Target, a GNAT family acetyltransferase from Bacillales: MEVISIQDHLEICRFDKSDIQGLIDLSESVGWDYDRSEIVTVLESGAIYGHKNVTGTIVSSAAIITYNSYIASIGMVIVNPSYRGIGLAKEVTKRCMDSTAQHTKVMLISTDEGKPLYER

Starting design, a 77-residue minibinder: GSKISPKDEKEINQLLAKARKDVKTLEDTKALVYKVFDILKEKGYIDDDGISINGNGFMINIDKLFEDLDEIDKKQQ

Co-folded model of the target and the binder:
């Protein structure tokens, strides 16, 4: 096994419409069924952040929709099963929260940890 | 466990994304929160008090959240 770059930091990217197929593939890797129009809806309403591996494959995502100064929501939190356990969901979720004002309440629509509906 | 299913998460996230442009005021914001709460209740994830029915302590305190939203609104005036 050629395992030299696995320990390199994966950097967070903000995705755009050129990333939709990679996001569909990520969704499928965990048994979710996002399609192109659904991802476009999210991209037009907010921002999607995530990690790409060294080959450019999308291995994580989180989407944030900011409605106003009061509230935002985070959803579409997905991590490729082969990349779990190294903190990617926490990193991408933090990036989403950092994109909003510190006083803005954030609803987290994620099932991985049984967390409260809102953060902050 | 008591995870929100992928189908239900997608349904909620799509509803929220489509509602974004219509959620401007404090009242709109509170209505959105109630709508999400009601969906979670209807789908069986929480009870009337916002406590997870089959899960790892998924709790919603709407009164506290609305107090926080009111405070944000006062700071913007």
């Amino acid at each position: 096994m050629e395992v030299i770059s696995i320990q390199d930091h994966l950097e967070i990217c903000r995705f755009d419409k050129s990333d939709i197929q990679g996001l569909i593939d990520l969704s499928e890797s965990v048994g979710w069924d996002y399609d192109r129009s659904e991802i476009v809806t999210v991209l037009e309403s907010g921002a999607i952040y995530g990690h790409k591996n060294v080959t450019g494959t999308i291995v994580s995502s989180a989407a944030i929709i900011t409605y106003n100064s009061y509230i935002a929501s985070i959803g579409m939190v997905i991590v490729n099963p082969s990349y779990r356990g190294i903190g990617l969901a926490k990193e991408v979720t933090k990036r989403c929260m950092d994109s909003t004002a510190q006083h803005t309440k954030v609803m987290l629509i994620s099932t991985d940890e049984g967390k409260p509906l809102y953060e902050r | 466990g008591s995870k929100i299913s992928p189908k239900d998460e997608k349904e909620i996230n799509q509803l929220l994304a489509k509602a974004r442009k219509d959620v401007k005021t404090l009242e709109d914001t509170k209505a959105l929160v109630y709508k999400v709460f009601d969906i979670l209740k209807e789908k069986g994830y929480i009870d009337d008090d916002g406590i997870s029915i089959n899960g790892n302590g998924f709790m919603i305190n709407i009164d506290k959240l609305f107090e926080d939203l009111d405070e944000i609104d006062k700071k913007q005036q």

The site spans target strands carrying Ala63, Ile65, Ile71, Met107 and Ile109, a helix running through Glu38 to Ser45, and surrounding loops. The binder's first helix reaches from target Trp32 to Tyr67, while its second and third helices cover the area around target Tyr70, Lys105 and Met107. Every binding outcome here is computed from predicted structures, and neither structures nor outcomes are measured.

## Step 1: V23I

Binder Val23, in the loop after the first helix, rests against target Tyr67 and hydrogen-bonds through its backbone to Asn68. With V23I installed, the design is predicted to be a far inferior binder, so the starting design remains the current lead. Ile23 still meets Tyr67, but the backbone bond disappears and binder Thr29 loses target Tyr70. The extra methyl group may displace a closely fitted loop.

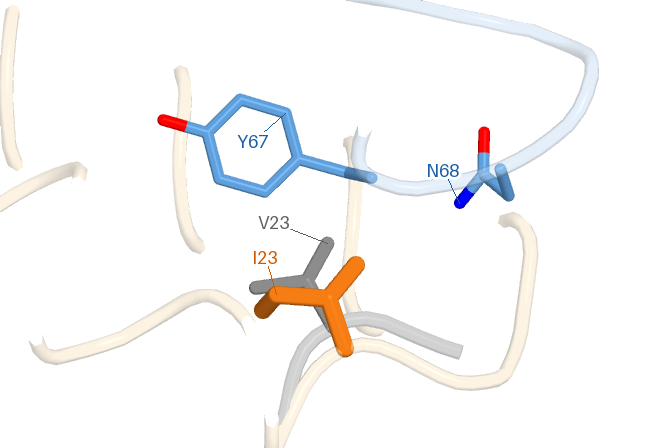
V23I beside target Tyr67 and Asn68, with the old side chain gray, the new one orange and target residues blue. In every panel, a dashed line is a polar contact in that particular model; the text goes by what most predictions agree on, which may be fewer bonds.

## Step 2: L16I and R20A

In the binder's first helix, Leu16 touches target Tyr67 and Met107, while Arg20 lies along target Ser45, Ile65 and Tyr67 and hydrogen-bonds to the backbones of Ser45 and Thr66. With L16I and R20A, predicted binding weakens greatly, and both are dropped. Ile16 trades Met107 for Ile65, and Ala20 only grazes the surface. Poorer packing is a likely cause, though neither mutation can be singled out.

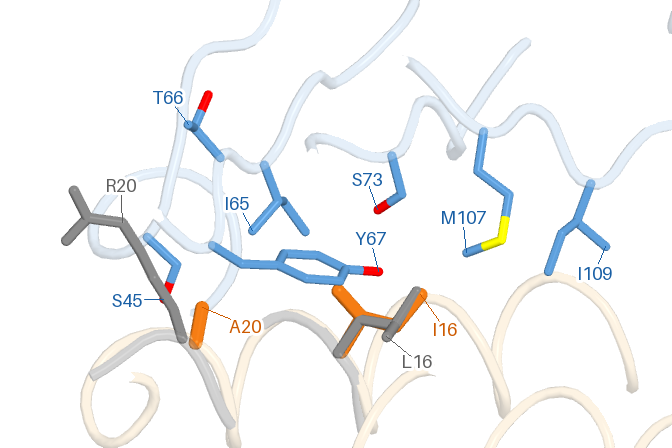
L16I and R20A among target Ser45, Ile65, Thr66, Tyr67 and Met107.

## Step 3: K10R

Lys10, in the binder's first helix, forms salt bridges with target Asp33 and Glu38, bonds to the Asp33 backbone and leans on Tyr34 and Glu38. Assessed in the model, K10R underperforms the current lead, so lysine stays. Arginine preserves the polar contacts but shifts its packing from Glu38 to Asp33. Its broader head may fit this acidic patch less well, although the contacts offer no clear explanation.

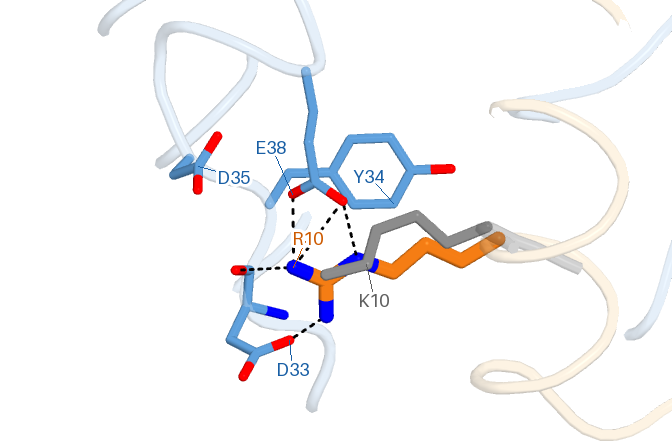
K10R with target Asp33, Tyr34, Asp35 and Glu38.

## Step 4: N56S and M59I

These binder loop residues sit at the margin, Asn56 brushing target Gly114 and Met59 brushing target Pro116 and Leu117. It would seem that N56S and M59I leave predicted affinity about where it was, and neither is kept. The new residues make no lasting target contact, and binder Ile60 slips off Leu117, suggesting that this loop contributes little.

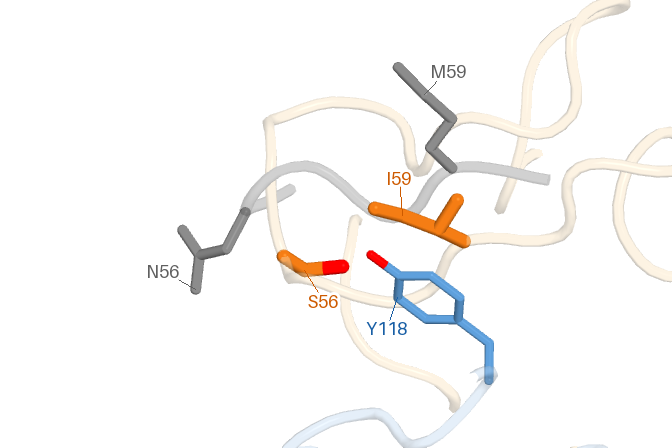
N56S and M59I, shown with target Tyr118.

## Step 5: L32F and L65M

Binder Leu32, in the second helix, touches target Tyr67, and binder Leu65, in the third, touches target Lys105 and Tyr118. With L32F and L65M installed, the binder is expected to prove inferior, and both leucines stay. Phe32 adds target Met107, but binder Leu16 loses both Tyr67 and Met107, and Met65 only skims the target. Crowding by the ring or looser packing at position 65 could be responsible.

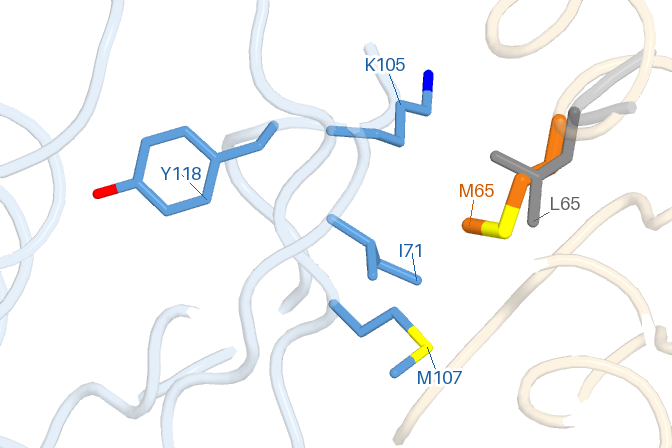
L65M near target Ile71, Lys105, Met107 and Tyr118.

## Step 6: K3A and I12S

Binder Lys3, in the opening loop, contacts target Thr111, and binder Ile12, in the first helix, covers target Ile109. With K3A and I12S, modelled binding weakens sharply, and the pair is discarded. The binder can no longer be placed reliably, so its new contacts are unknown. Putting a small polar serine opposite a hydrophobic strand residue is plausibly costly, but shortening Lys3 may also matter.

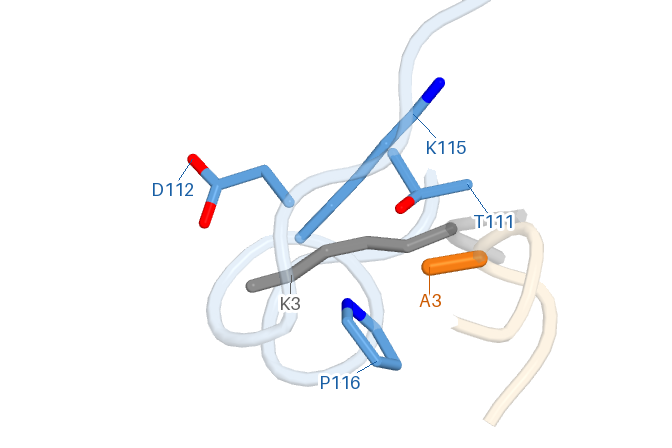
K3A with target Thr111, Asp112, Lys115 and Pro116.

## Step 7: N13F

Asn13, midway along the binder's first helix, hydrogen-bonds to target Tyr34. Assessed with N13F, the binder is predicted to outperform the current lead, and replaces it. Phe13 gives up the hydrogen bond and settles against target Val42, Ala63, Ile65, Ser73, Ile74, Gly75 and Met76. The ring appears to fill a largely nonpolar pocket between the target's helix and strands, burying surface that the smaller, polar asparagine cannot.

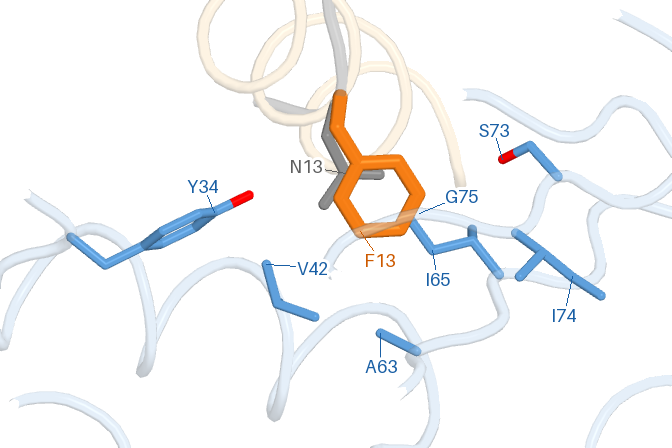
N13F among target Tyr34, Val42, Ala63, Ile65, Ser73, Ile74 and Gly75.

## Step 8: T29S

Thr29, in the binder's second helix, hydrogen-bonds to target Asn68 and touches Tyr70 and Ile71. T29S appears to leave computed affinity much as it was, and is not adopted. Serine retains the bond and Ile71 but loses Tyr70, while binder Leu32 and Leu69 both gain contact with Ile71. The methyl group may be dispensable because neighboring side chains compensate.

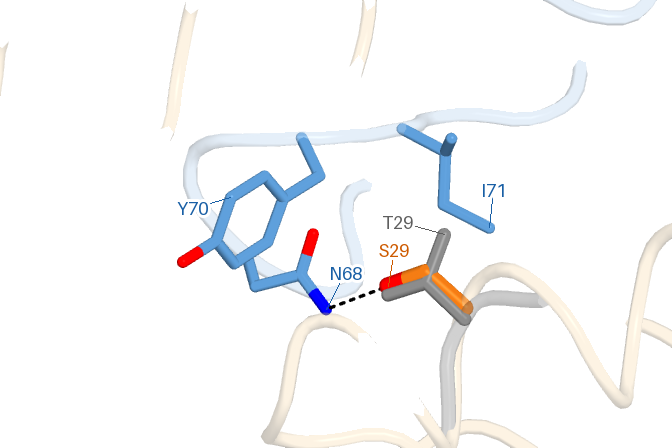
T29S beside target Asn68, Tyr70 and Ile71.

## Step 9: R20E

R20E reverses the charge of binder Arg20, which bonds to the target backbone at Ser45 and Thr66 and lies across Ser45, Ile65 and Tyr67. With it installed, the design is predicted to be a roughly equivalent binder, and the current lead stands. Glutamate loses the hydrogen bonds but keeps the packing. The side chain's carbon stem therefore seems more important here than its charged tip.

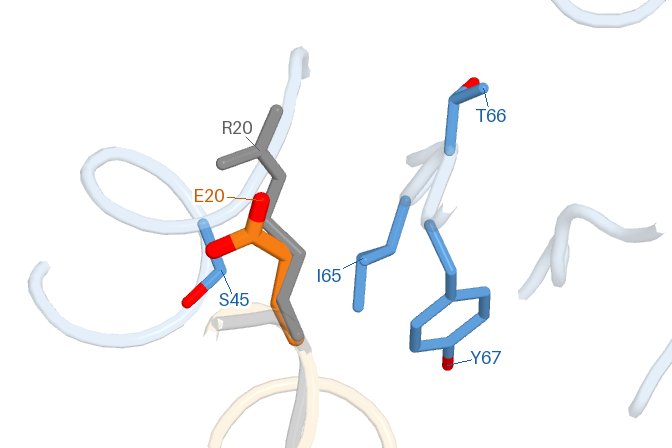
R20E with target Ser45, Ile65, Thr66 and Tyr67.

## Step 10: R20K and T29S

This step alters binder Arg20, which spans target Ser45 and Ile65 to Tyr67, and binder Thr29, beside target Asn68, Tyr70 and Ile71. With R20K and T29S, predicted binding holds steady, and neither carries forward. Lysine reproduces arginine's bonds to the target backbone and also leans on Thr66, while serine again keeps Asn68 and Ile71. Each probably preserves enough of the original chemistry to substitute.

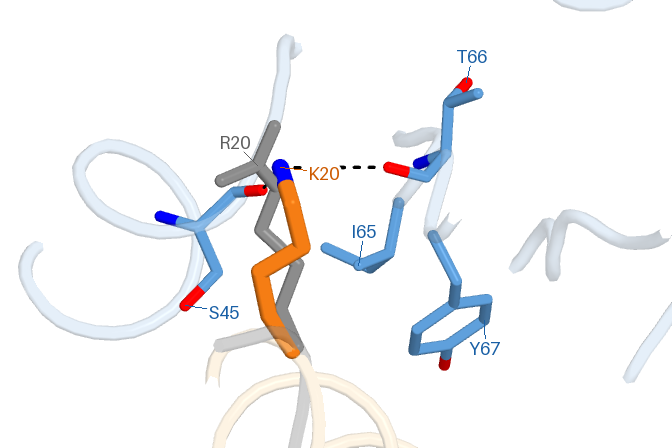
R20K beside target Ser45, Ile65, Thr66 and Tyr67.

## Step 11: L32K and Q76H

Binder Leu32 sits against target Tyr67, and binder Gln76, at the end of the third helix, hydrogen-bonds to target Ser69. Assessed with L32K and Q76H, the binder falls far below the current lead in the prediction, and both are rejected. No dependable bound arrangement emerges. Burying a lysine charge in a hydrophobic position is a plausible cause, but the histidine's effect is not separated from it.

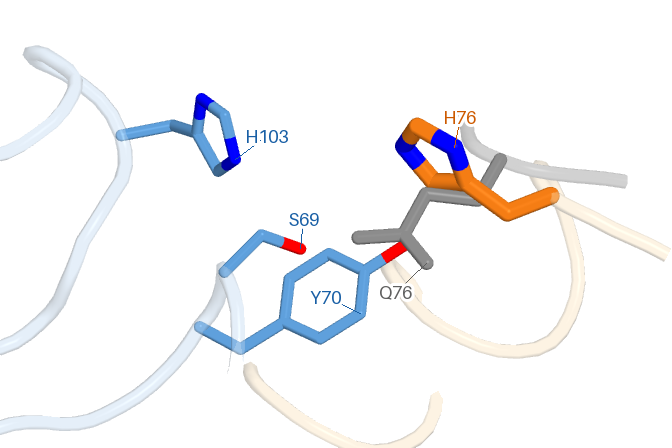
Q76H near target Ser69, Tyr70 and His103.

## Step 12: K3R and D73H

In the current lead, binder Lys3 touches target Glu113, while binder Asp73, in the third helix, both rests on and hydrogen-bonds to target Tyr70. It would seem that K3R and D73H leave predicted affinity higher, and both join N13F in the current lead. Arg3 extends across target Thr111, Asp112 and Glu113, and His73 keeps both interactions with Tyr70. Arginine may suit the acidic loop and histidine the aromatic ring, but the gain can only be assigned to the pair.

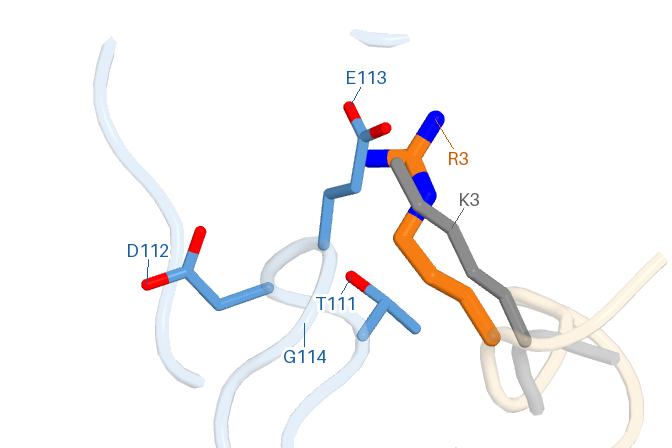
K3R with target Thr111, Asp112, Glu113 and Gly114.

## Step 13: L65Q

Leu65, in the binder's third helix, lies against target Lys105. With L65Q installed, the modelled binder proves inferior, so leucine is retained. Glutamine hardly reaches Lys105, and binder Ile60 and Arg3 lose target Leu117 and Asp112, respectively. Leucine probably fits the lysine's hydrocarbon stem better than a polar amide does. Methionine also makes only faint contact here, so shape may count alongside hydrophobicity.

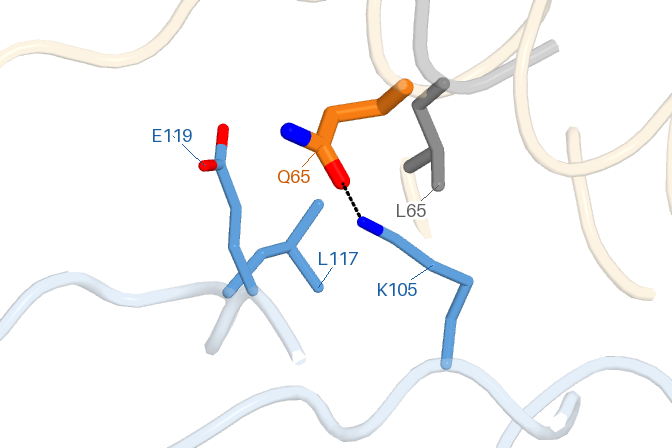
L65Q near target Lys105, Leu117 and Glu119.

## Step 14: R20K and D68E

Binder Arg20 bonds to the backbones of target Ser45 and Thr66, and binder Asp68, in the third helix, forms a salt bridge with target Lys105. With R20K and D68E, computed binding is essentially steady, and the current lead is unchanged. Both replacements keep their charge and those interactions, which likely explains the tolerance. Binder Arg3 loses target Thr111 and Asp112 without an evident net cost.

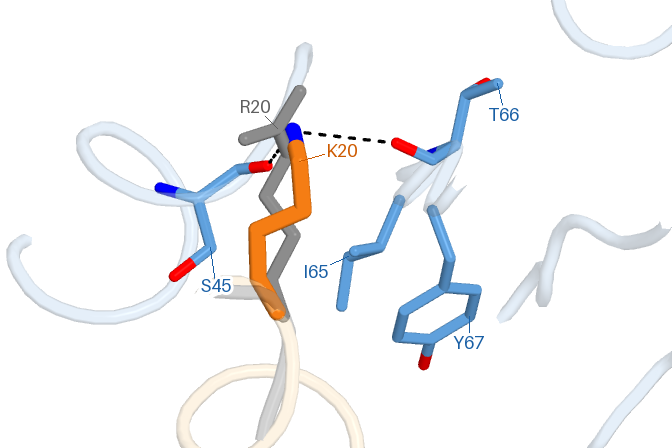
R20K, shown with target Ser45, Ile65, Thr66 and Tyr67.

## Step 15: D68E

D68E now comes alone, lengthening the binder aspartate that touches and pairs with target Lys105. On assessment, the binder is predicted to perform like the current lead, and aspartate stays. The salt bridge persists, and binder Ile72 also reaches Lys105. The flexible lysine can apparently accommodate either acid.

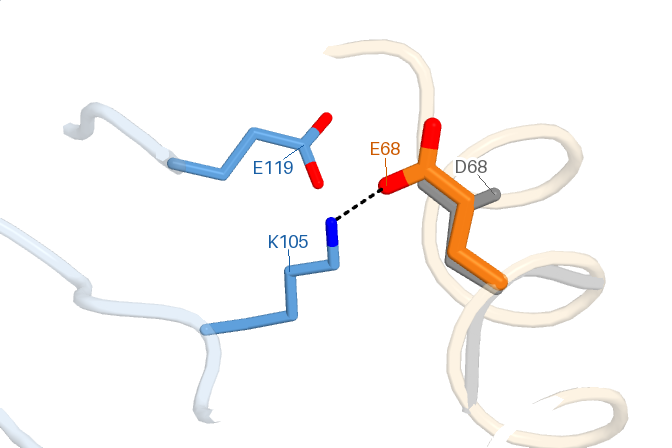
D68E with target Lys105 and Glu119.

## Step 16: M59S

Binder Met59, in the loop before the third helix, has no persistent target partner in the current lead. M59S seems to leave expected affinity about where it was, and is not taken up. Serine makes no regular contact either, consistent with a peripheral position. Binder Asp68 comes near the like-charged target Glu119, with no apparent penalty.

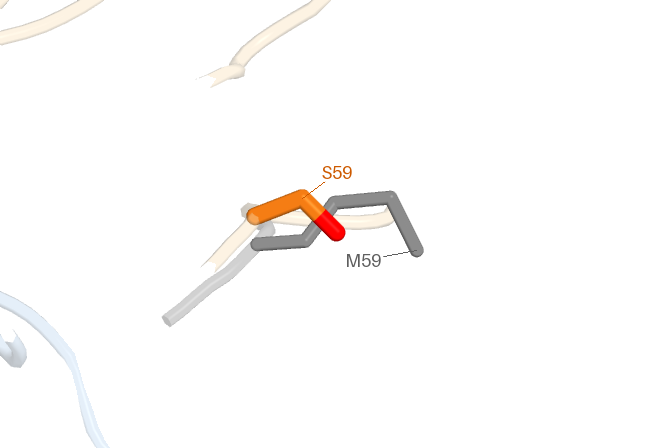
M59S, with no target residue close enough to be drawn.

## Step 17: R20Y and L69Y

Binder Arg20 stretches over target Ser45, Ile65 and Tyr67, and binder Leu69, in the third helix, contacts target Tyr70 and Lys105. With R20Y and L69Y installed, the binder is predicted to be far inferior, and both are dropped. The tyrosines keep those neighbors; Tyr20 forfeits arginine's hydrogen bonds, while Tyr69 gains one to the backbone of target His103. Binder Glu9 loses its bond to target Met76, and binder Lys18 leaves target Thr41. The added bulk may shift the first helix, though either ring could be responsible.

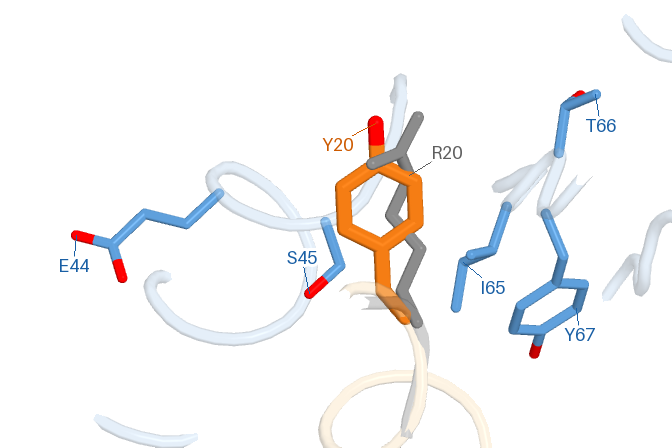
R20Y among target Glu44, Ser45, Ile65, Thr66 and Tyr67.

## The resulting design and what the target wants

The best design overall carries K3R, N13F and D73H: GSRISPKDEKEIFQLLAKARKDVKTLEDTKALVYKVFDILKEKGYIDDDGISINGNGFMINIDKLFEDLDEIHKKQQ

It is predicted to bind far better than the starting design, and its interface is modelled with confidence.

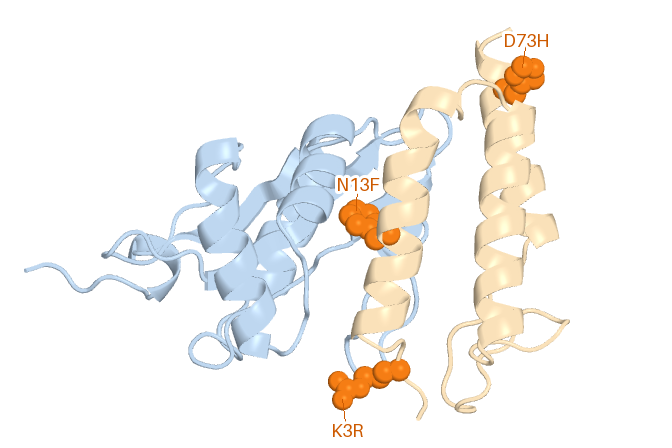
The whole final complex, with the target pale blue, the binder pale orange and the side chains changed by K3R, N13F and D73H as orange spheres.

The predictions most clearly favor phenylalanine at binder position 13, filling the pocket around target Val42, Ala63 and Ile65. They also favor binder Arg3 and His73 as a pair, facing the target's Thr111 to Glu113 loop and Tyr70, respectively. Single mutations support keeping binder Lys10 at the acidic patch, Val23 beside target Tyr67 and binder Leu65 against target Lys105. Even conservative changes are costly at positions 10 and 23.

Binder Ile12, Leu16, Leu32 and Leu69 supply further nonpolar packing and are best left as they are, although that evidence comes only from paired mutations. Binder position 20 appears to want a long, flexible side chain of either charge. Position 29 accepts threonine or serine, position 68 accepts either acid, and loop positions 56 and 59 tolerate the changes tried. The predictions caution against polar or charged residues at the hydrophobic contacts and, less certainly, against truncating position 20 or adding aromatic bulk at positions 20, 32 and 69.